# Reshaping a nanobody against a bacterial RNA methyltransferase

The surface this nanobody covered on its target, a bacterial RNA methyltransferase, was a stretch of β-strands and adjoining loops. It was rich in methionines and aromatic rings, with several lysines and a few acidic residues among them. Every structure and every effect on binding described here was predicted by computation, and none was measured.

Target sequence: MPYDPGLAERLGAVVSRKSGMVEKKMFGGIGWMLNGNMCVGVYKDFLIIRVGEKKSASLSDEDGVRPMDITGKPMKGWLMVSPDGYEEDKALKNFGKAAVDFVKTLPEKE

Starting nanobody: QVQLQESGGGLVQPGGSLRLSCAASGFTFGRFWMNWVRQAPGEGREWVSSIDPDSDYIYYADSVKGRFTIARDNVKNTLYLLMDSLKSDDTAVYYCARTDFDPERDRFYFASWGQGTQVTVSS

A model of the two together, with the target as the first chain:
Amino acid sequence: MPYDPGLAERLGAVVSRKSGMVEKKMFGGIGWMLNGNMCVGVYKDFLIIRVGEKKSASLSDEDGVRPMDITGKPMKGWLMVSPDGYEEDKALKNFGKAAVDFVKTLPEKE
Amino acid sequence: QVQLQESGGGLVQPGGSLRLSCAASGFTFGRFWMNWVRQAPGEGREWVSSIDPDSDYIYYADSVKGRFTIARDNVKNTLYLLMDSLKSDDTAVYYCARTDFDPERDRFYFASWGQGTQVTVSS
Repeated sequence: MPYDPGLAERLGAVVSRKSGMVEKKMFGGIGWMLNGNMCVGVYKDFLIIRVGEKKSASLSDEDGVRPMDITGKPMKGWLMVSPDGYEEDKALKNFGKAAVDFVKTLPEKE
Repeated sequence: QVQLQESGGGLVQPGGSLRLSCAASGFTFGRFWMNWVRQAPGEGREWVSSIDPDSDYIYYADSVKGRFTIARDNVKNTLYLLMDSLKSDDTAVYYCARTDFDPERDRFYFASWGQGTQVTVSS
């Protein structure tokens, strides 16, 4: 698998019941789109979350949290979380909720 | 202009070895996650391996674990794939690719620009 299937299963359980959430497989990863906007995902063994600039700032010092910079530069409002940061189920749920809370305020896409 | 140029392919016997190279230019190579993907005749592209900018996070497809080694040289802007214990199933065109993000579709993808390099493992 090009991404951690255990993390993907755990993350799906956190977010899949939200109305408007659609799972999409990608080359090299898997994402969950809320009303057409990417909300959370898995890239290799990193958790990807879109939480907006305010929440990104407040979460930046948490264990395992780093800028989303897979594309060669930090993407504002996006974070990556290493296994240390999402090891606990409560932490994973909190990251998932933070992303859902932000992305649900965005205009529908596609 | 972004360029990726693959080389080092060829015809090898089962159990043989090859070292693929990918010369990069037109972007800041050392900042990007880099990937090898392959395409066998009549099939879609298959992800092979990934490496982060600092070589701290390295990943392999299950089909190549223990046989292939990805590496990078950020001074020479070059990505490598050392392939050992080659099998007929490894026959494919190999492409190097940069991890990119499509903001219109909100998706990560592997971006490739080269012609690829043919690896043929004959029994």

All three CDRs touched the target at the outset, as did part of the framework. Residues are numbered sequentially along each chain, without an antibody numbering scheme. Each round made one substitution in the working design, the best so far, and was judged against it.

## 1. R105→V

The opening substitution, R105→V in CDR3, left predicted binding essentially unchanged. Arginine only grazed the target's M33, and valine did the same. With so little contact, neither charge nor length seemed to matter, and R105 stayed.

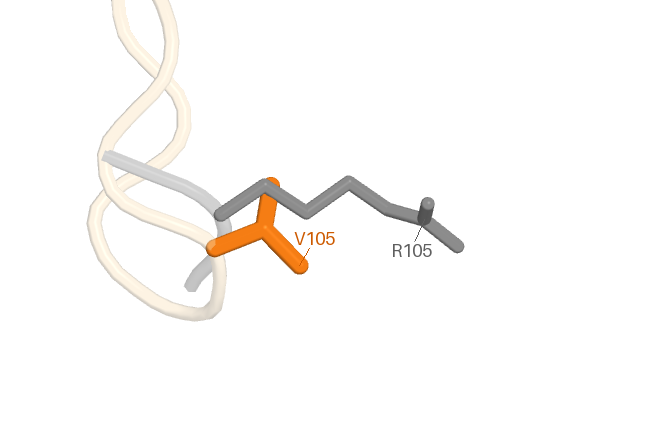
R105→V, with the old side chain in gray and the new in orange; target residues, blue in other close-ups, are too distant to be drawn. Throughout, dashed lines are the polar contacts of just the one model drawn; the text counts only contacts that most of the models share.

## 2. R107→E

With R107→E, also in CDR3, predicted binding was stronger. Arginine had rested against the target's M26. Glutamate kept that contact and added a salt bridge to the target's K24, so the gain probably came from offering this lysine an opposite charge in place of a like one. E107 entered the working design.

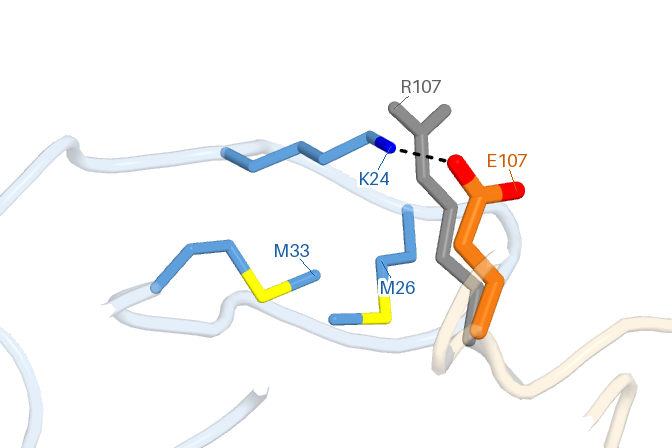
R107→E beside target residues K24, M26 and M33.

## 3. R31→K

In CDR1, R31→K made no appreciable difference to predicted binding. In the working design, arginine lay against the target's G72 and hydrogen-bonded to its backbone. Lysine kept the packing without the bond, which suggested that the bond was worth little. R31 was retained.

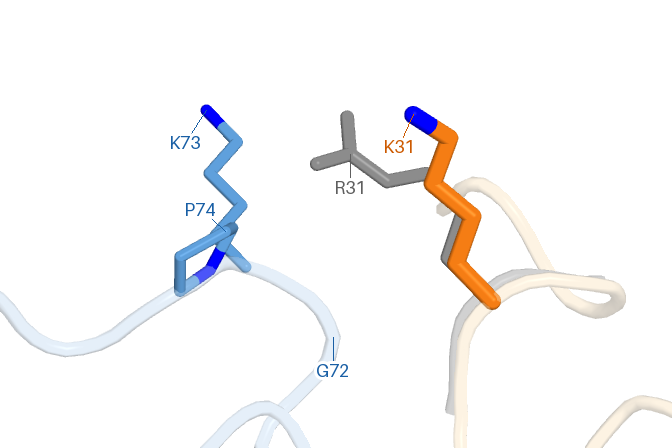
R31→K near G72, K73 and P74 of the target.

## 4. D106→V

D106→V in CDR3 weakened predicted binding. The aspartate had touched the target's M38, hydrogen-bonded to its backbone, and formed salt bridges with target residues R50 and K109. Valine could supply none of those polar interactions, but the variant was not placed with confidence, so its actual contacts remained uncertain. It was set aside.

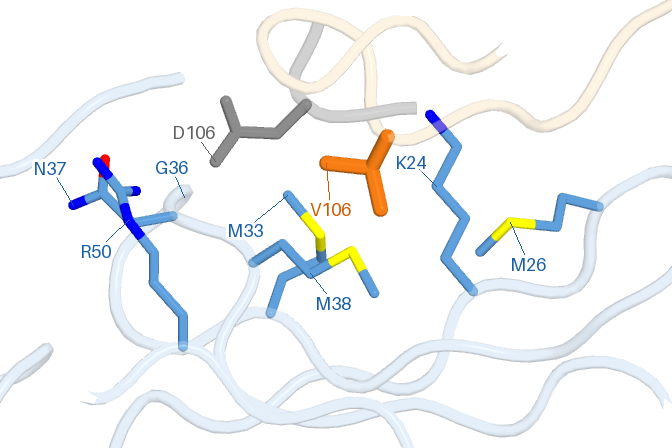
D106→V among target residues including M33, M38 and R50.

## 5. D106→L

Predicted binding was also weaker with D106→L, and again no reliable pose emerged. Leucine reaches farther than valine but is no better able to pair with the target's R50 and K109. A branched, greasy side chain may simply have been a poor neighbour for those charges. The working design was unchanged.

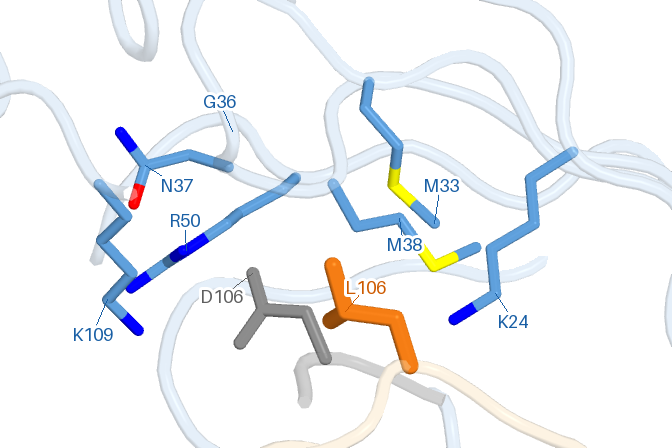
D106→L with the surrounding target residues, including M38, R50 and K109.

## 6. W33→M

After W33→M in CDR1, predicted binding stayed about level. Tryptophan had contacted the target's Y43, F46 and I70; methionine gave up F46 but made a main-chain hydrogen bond with I70. Nearby, the binder's R31 gained a main-chain bond to target G72, and its P53 reached I70. Against that, the binder's T99 and F108 both lost I70, and F108 also lost target M75. The gains and losses apparently cancelled, and W33 remained.

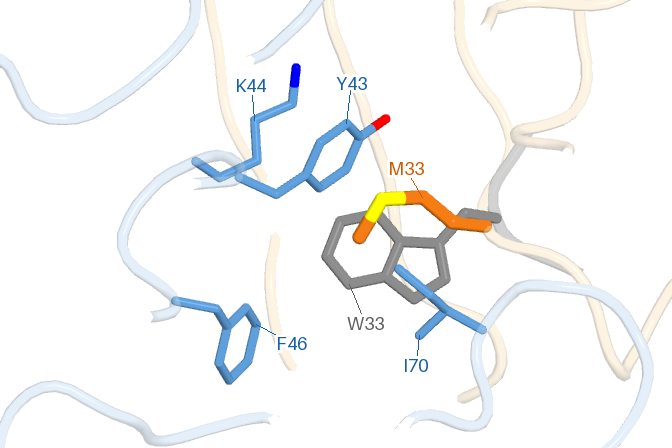
W33→M facing the target's Y43, K44, F46 and I70.

## 7. D106→G

D106→G in CDR3 strengthened predicted binding. Glycine gave up the aspartate's hydrogen bond and salt bridges and only brushed the target's M26, M33 and M38. The gains lay elsewhere in the loop, where the binder's F101 picked up target M38 and M68, and its P103 picked up M75. Other contacts disappeared: binder R45 with target F27, binder F108 with target M38, and the backbone bond from P103 to target K109.

Lost charge alone therefore could not explain the valine and leucine results. More likely, glycine's small size and flexible backbone let CDR3 settle onto the methionines in a way the larger residues did not. G106 was carried forward with E107.

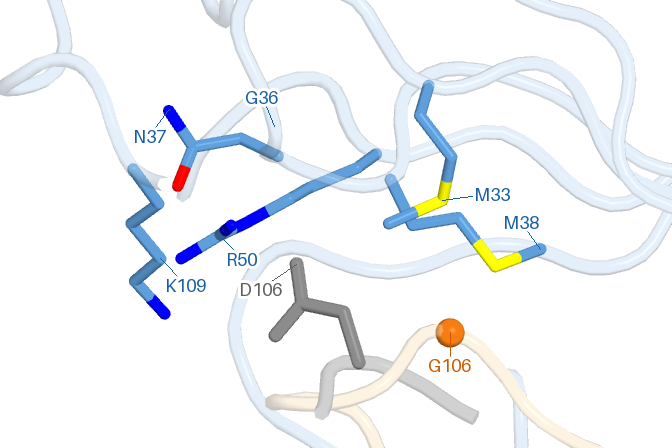
D106→G near target residues including M33, M38, R50 and K109.

## 8. F110→V

Predicted binding became much weaker with F110→V, late in CDR3. The phenylalanine had lain against the target's F27, ring to ring. The variant had no dependable pose, but valine was plausibly too short to replace that aromatic contact. F110 was kept.

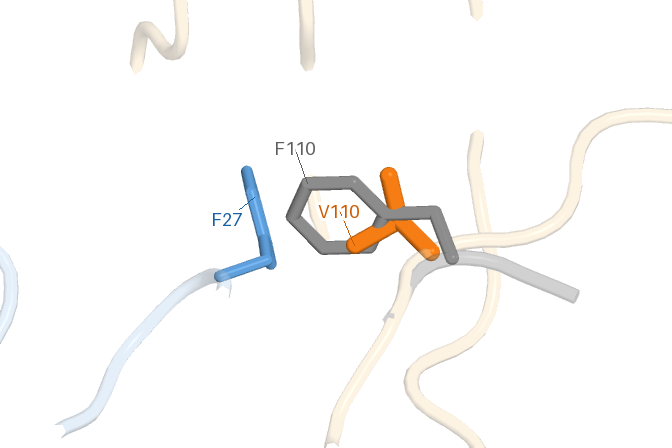
F110→V opposite the target's F27.

## 9. Y59→W

The CDR2 substitution Y59→W gave weaker predicted binding. Tyrosine had packed against the target's K44 and D45 and hydrogen-bonded to D45. Tryptophan kept a bond to D45 but shifted its packing to K44 and F46. The binder's W33 gained target M80, while its T99 lost both packing and a hydrogen bond with target Y43. The larger ring may have disturbed the fit around Y43, and it was not adopted.

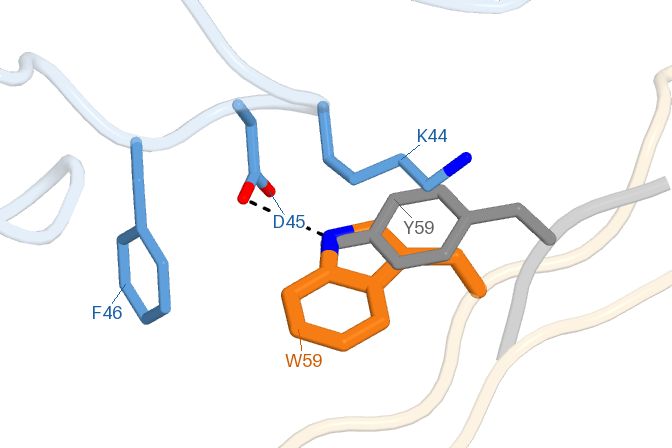
Y59→W alongside target residues K44, D45 and F46.

## 10. F32→D

F32→D in CDR1 also left predicted binding weaker. The ring had covered T71 and G72 in a target loop, whereas aspartate offered only a hydrogen bond to the G72 backbone. The bond between binder S50 and target K44 vanished too. The new polar contact seemed poor compensation, and F32 stayed.

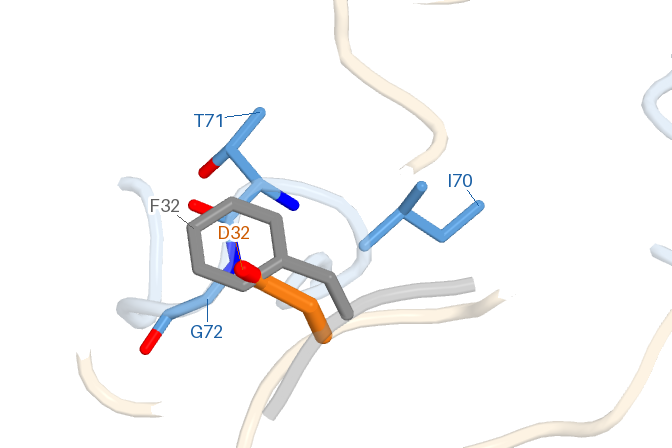
F32→D by the target's I70, T71 and G72.

## 11. Y57→E

With Y57→E in CDR2, predicted binding was far weaker. Tyrosine had leaned on the target's F46. The variant could not be positioned reliably, so the reason was conjectural, but a carboxylate would be a poor partner for that hydrophobic ring. The working design kept Y57.

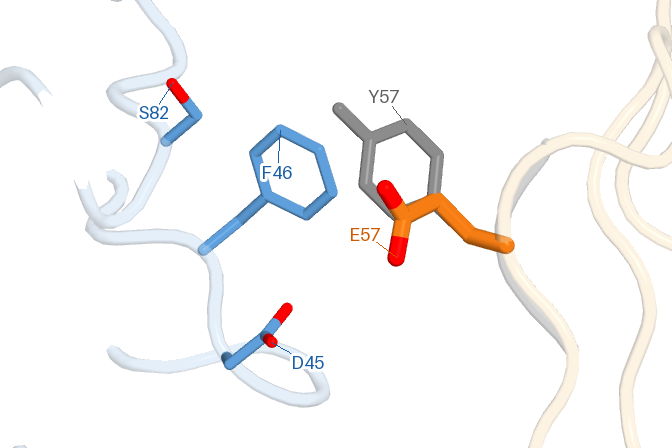
Y57→E, overlaid on the earlier design's pose, with target residues D45, F46 and S82.

## 12. S50→Q

Another CDR2 substitution, S50→Q, weakened predicted binding. Serine had hydrogen-bonded to the target's K44, and the longer glutamine bonded to Y43 instead. The binder's T99 lost its bond and packing with that tyrosine, and its Y59 no longer packed against target D45. Glutamine appeared to displace an existing partner of Y43, echoing the loss in round 9. S50 was retained.

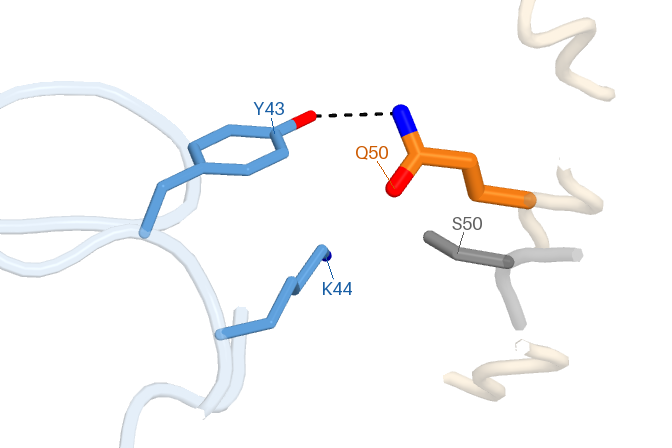
S50→Q next to Y43 and K44 of the target.

## 13. F101→W

F101→W in CDR3 made predicted binding much weaker. Phenylalanine had nestled among the target's M38, M68, M75 and W78. Since tryptophan is also aromatic, excess bulk was the likeliest problem, although there was no trustworthy pose to confirm it. F101 remained.

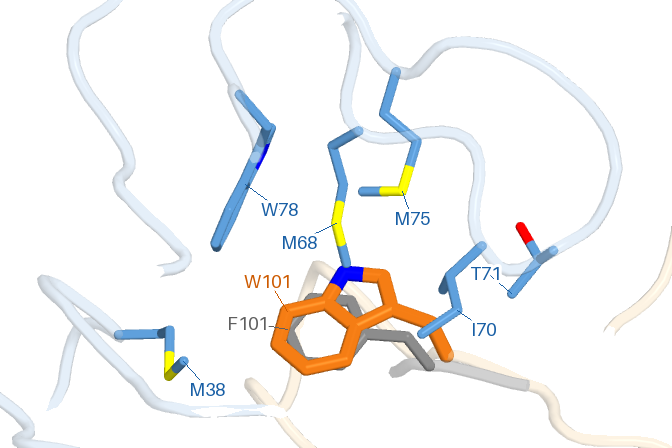
F101→W amid target residues including M38, M68, M75 and W78.

## 14. R31→V

Predicted binding hardly moved with R31→V in CDR1. Valine touched the target's G72, just as arginine did and lysine had. This contact apparently needed neither positive charge nor a long side chain, and the working design stood.

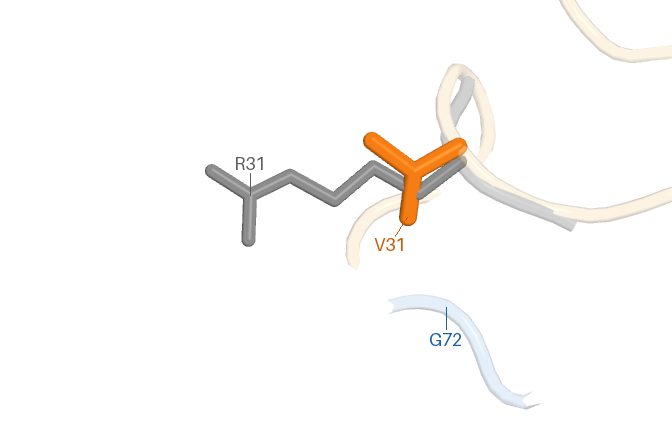
R31→V beside the target's G72.

## 15. F32→W

Next door, F32→W produced weaker predicted binding. Tryptophan covered the same target residues as phenylalanine, T71 and G72, and the only contact lost was between binder P103 and target W78. The local contacts did not explain the result. F32 was kept again.

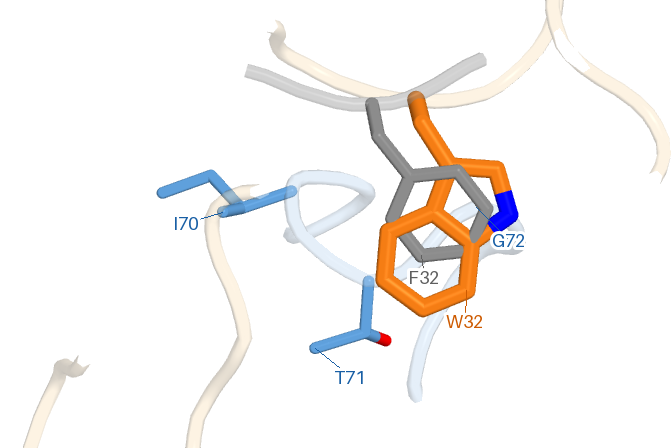
F32→W against target residues I70, T71 and G72.

## 16. T99→D

T99→D, at the start of CDR3, made predicted binding much stronger. Like threonine, aspartate packed against the target's Y43 and hydrogen-bonded to it, but it no longer touched I70. The binder's R45, S50 and F101 gained packing with target F27, K44 and I70, respectively, while its W33 lost I70 and its F108 lost M68.

A carboxylate may have accepted a better hydrogen bond from the tyrosine hydroxyl, and the target's nearby K44 may have favored a negative charge. The contacts alone did not account for so large a gain. D99 joined the working design.

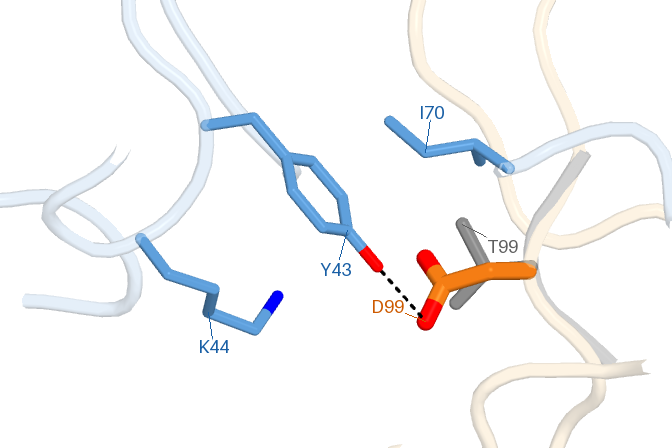
T99→D with the target's Y43, K44 and I70.

## 17. F108→P

Predicted binding was far weaker after F108→P in CDR3. Phenylalanine had spanned the target's M26, G28, G29, M38, Y43, I48 and I70, of which proline reached only M26 and Y43. Binder W33 regained target I70, but binder P103 lost target W78. Proline probably left a hydrophobic hollow unfilled and may also have constrained the loop. F108 stayed.

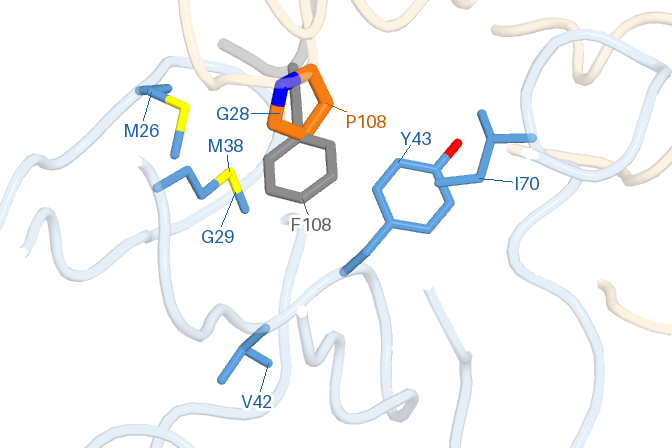
F108→P surrounded by target residues including M26, M38, Y43 and I70.

## The final design and what the target favors

The best design came from round 16 and carried T99→D, D106→G and R107→E, all in CDR3. Its predicted binding was much stronger than that of the starting nanobody, and its interface was modelled with confidence.

Final sequence: QVQLQESGGGLVQPGGSLRLSCAASGFTFGRFWMNWVRQAPGEGREWVSSIDPDSDYIYYADSVKGRFTIARDNVKNTLYLLMDSLKSDDTAVYYCARDDFDPERGEFYFASWGQGTQVTVSS

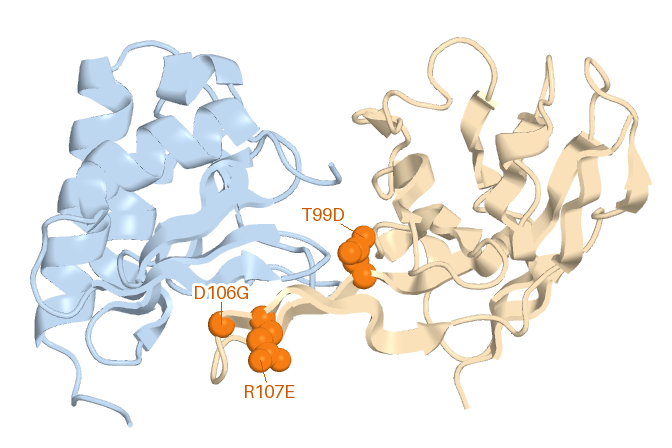
The whole final complex, with the target in pale blue, the binder in pale orange and the side chains that differ from the start as orange spheres.

The predictions favored a binder that met this target's hydrophobic surface with well-fitted aromatic rings. Binder F101 sat among the methionines and W78, F108 spanned the patch around target M26, M38 and Y43, F110 met target F27, and Y57 met target F46. The one replacement tried at each was very costly. The binder's F32 and Y59 were also preferred to the alternatives tested, whereas its positions 31, 33 and 105 tolerated the changes made.

Around those rings, the predictions favored aspartate at binder position 99 facing target Y43, glutamate at 107 paired with target K24, and glycine at 106, even at the price of salt bridges. They argued against shrinking the binder's key rings or swapping them for acids, and against tryptophan at 32, 59 or 101, valine or leucine at 106, and glutamine at 50.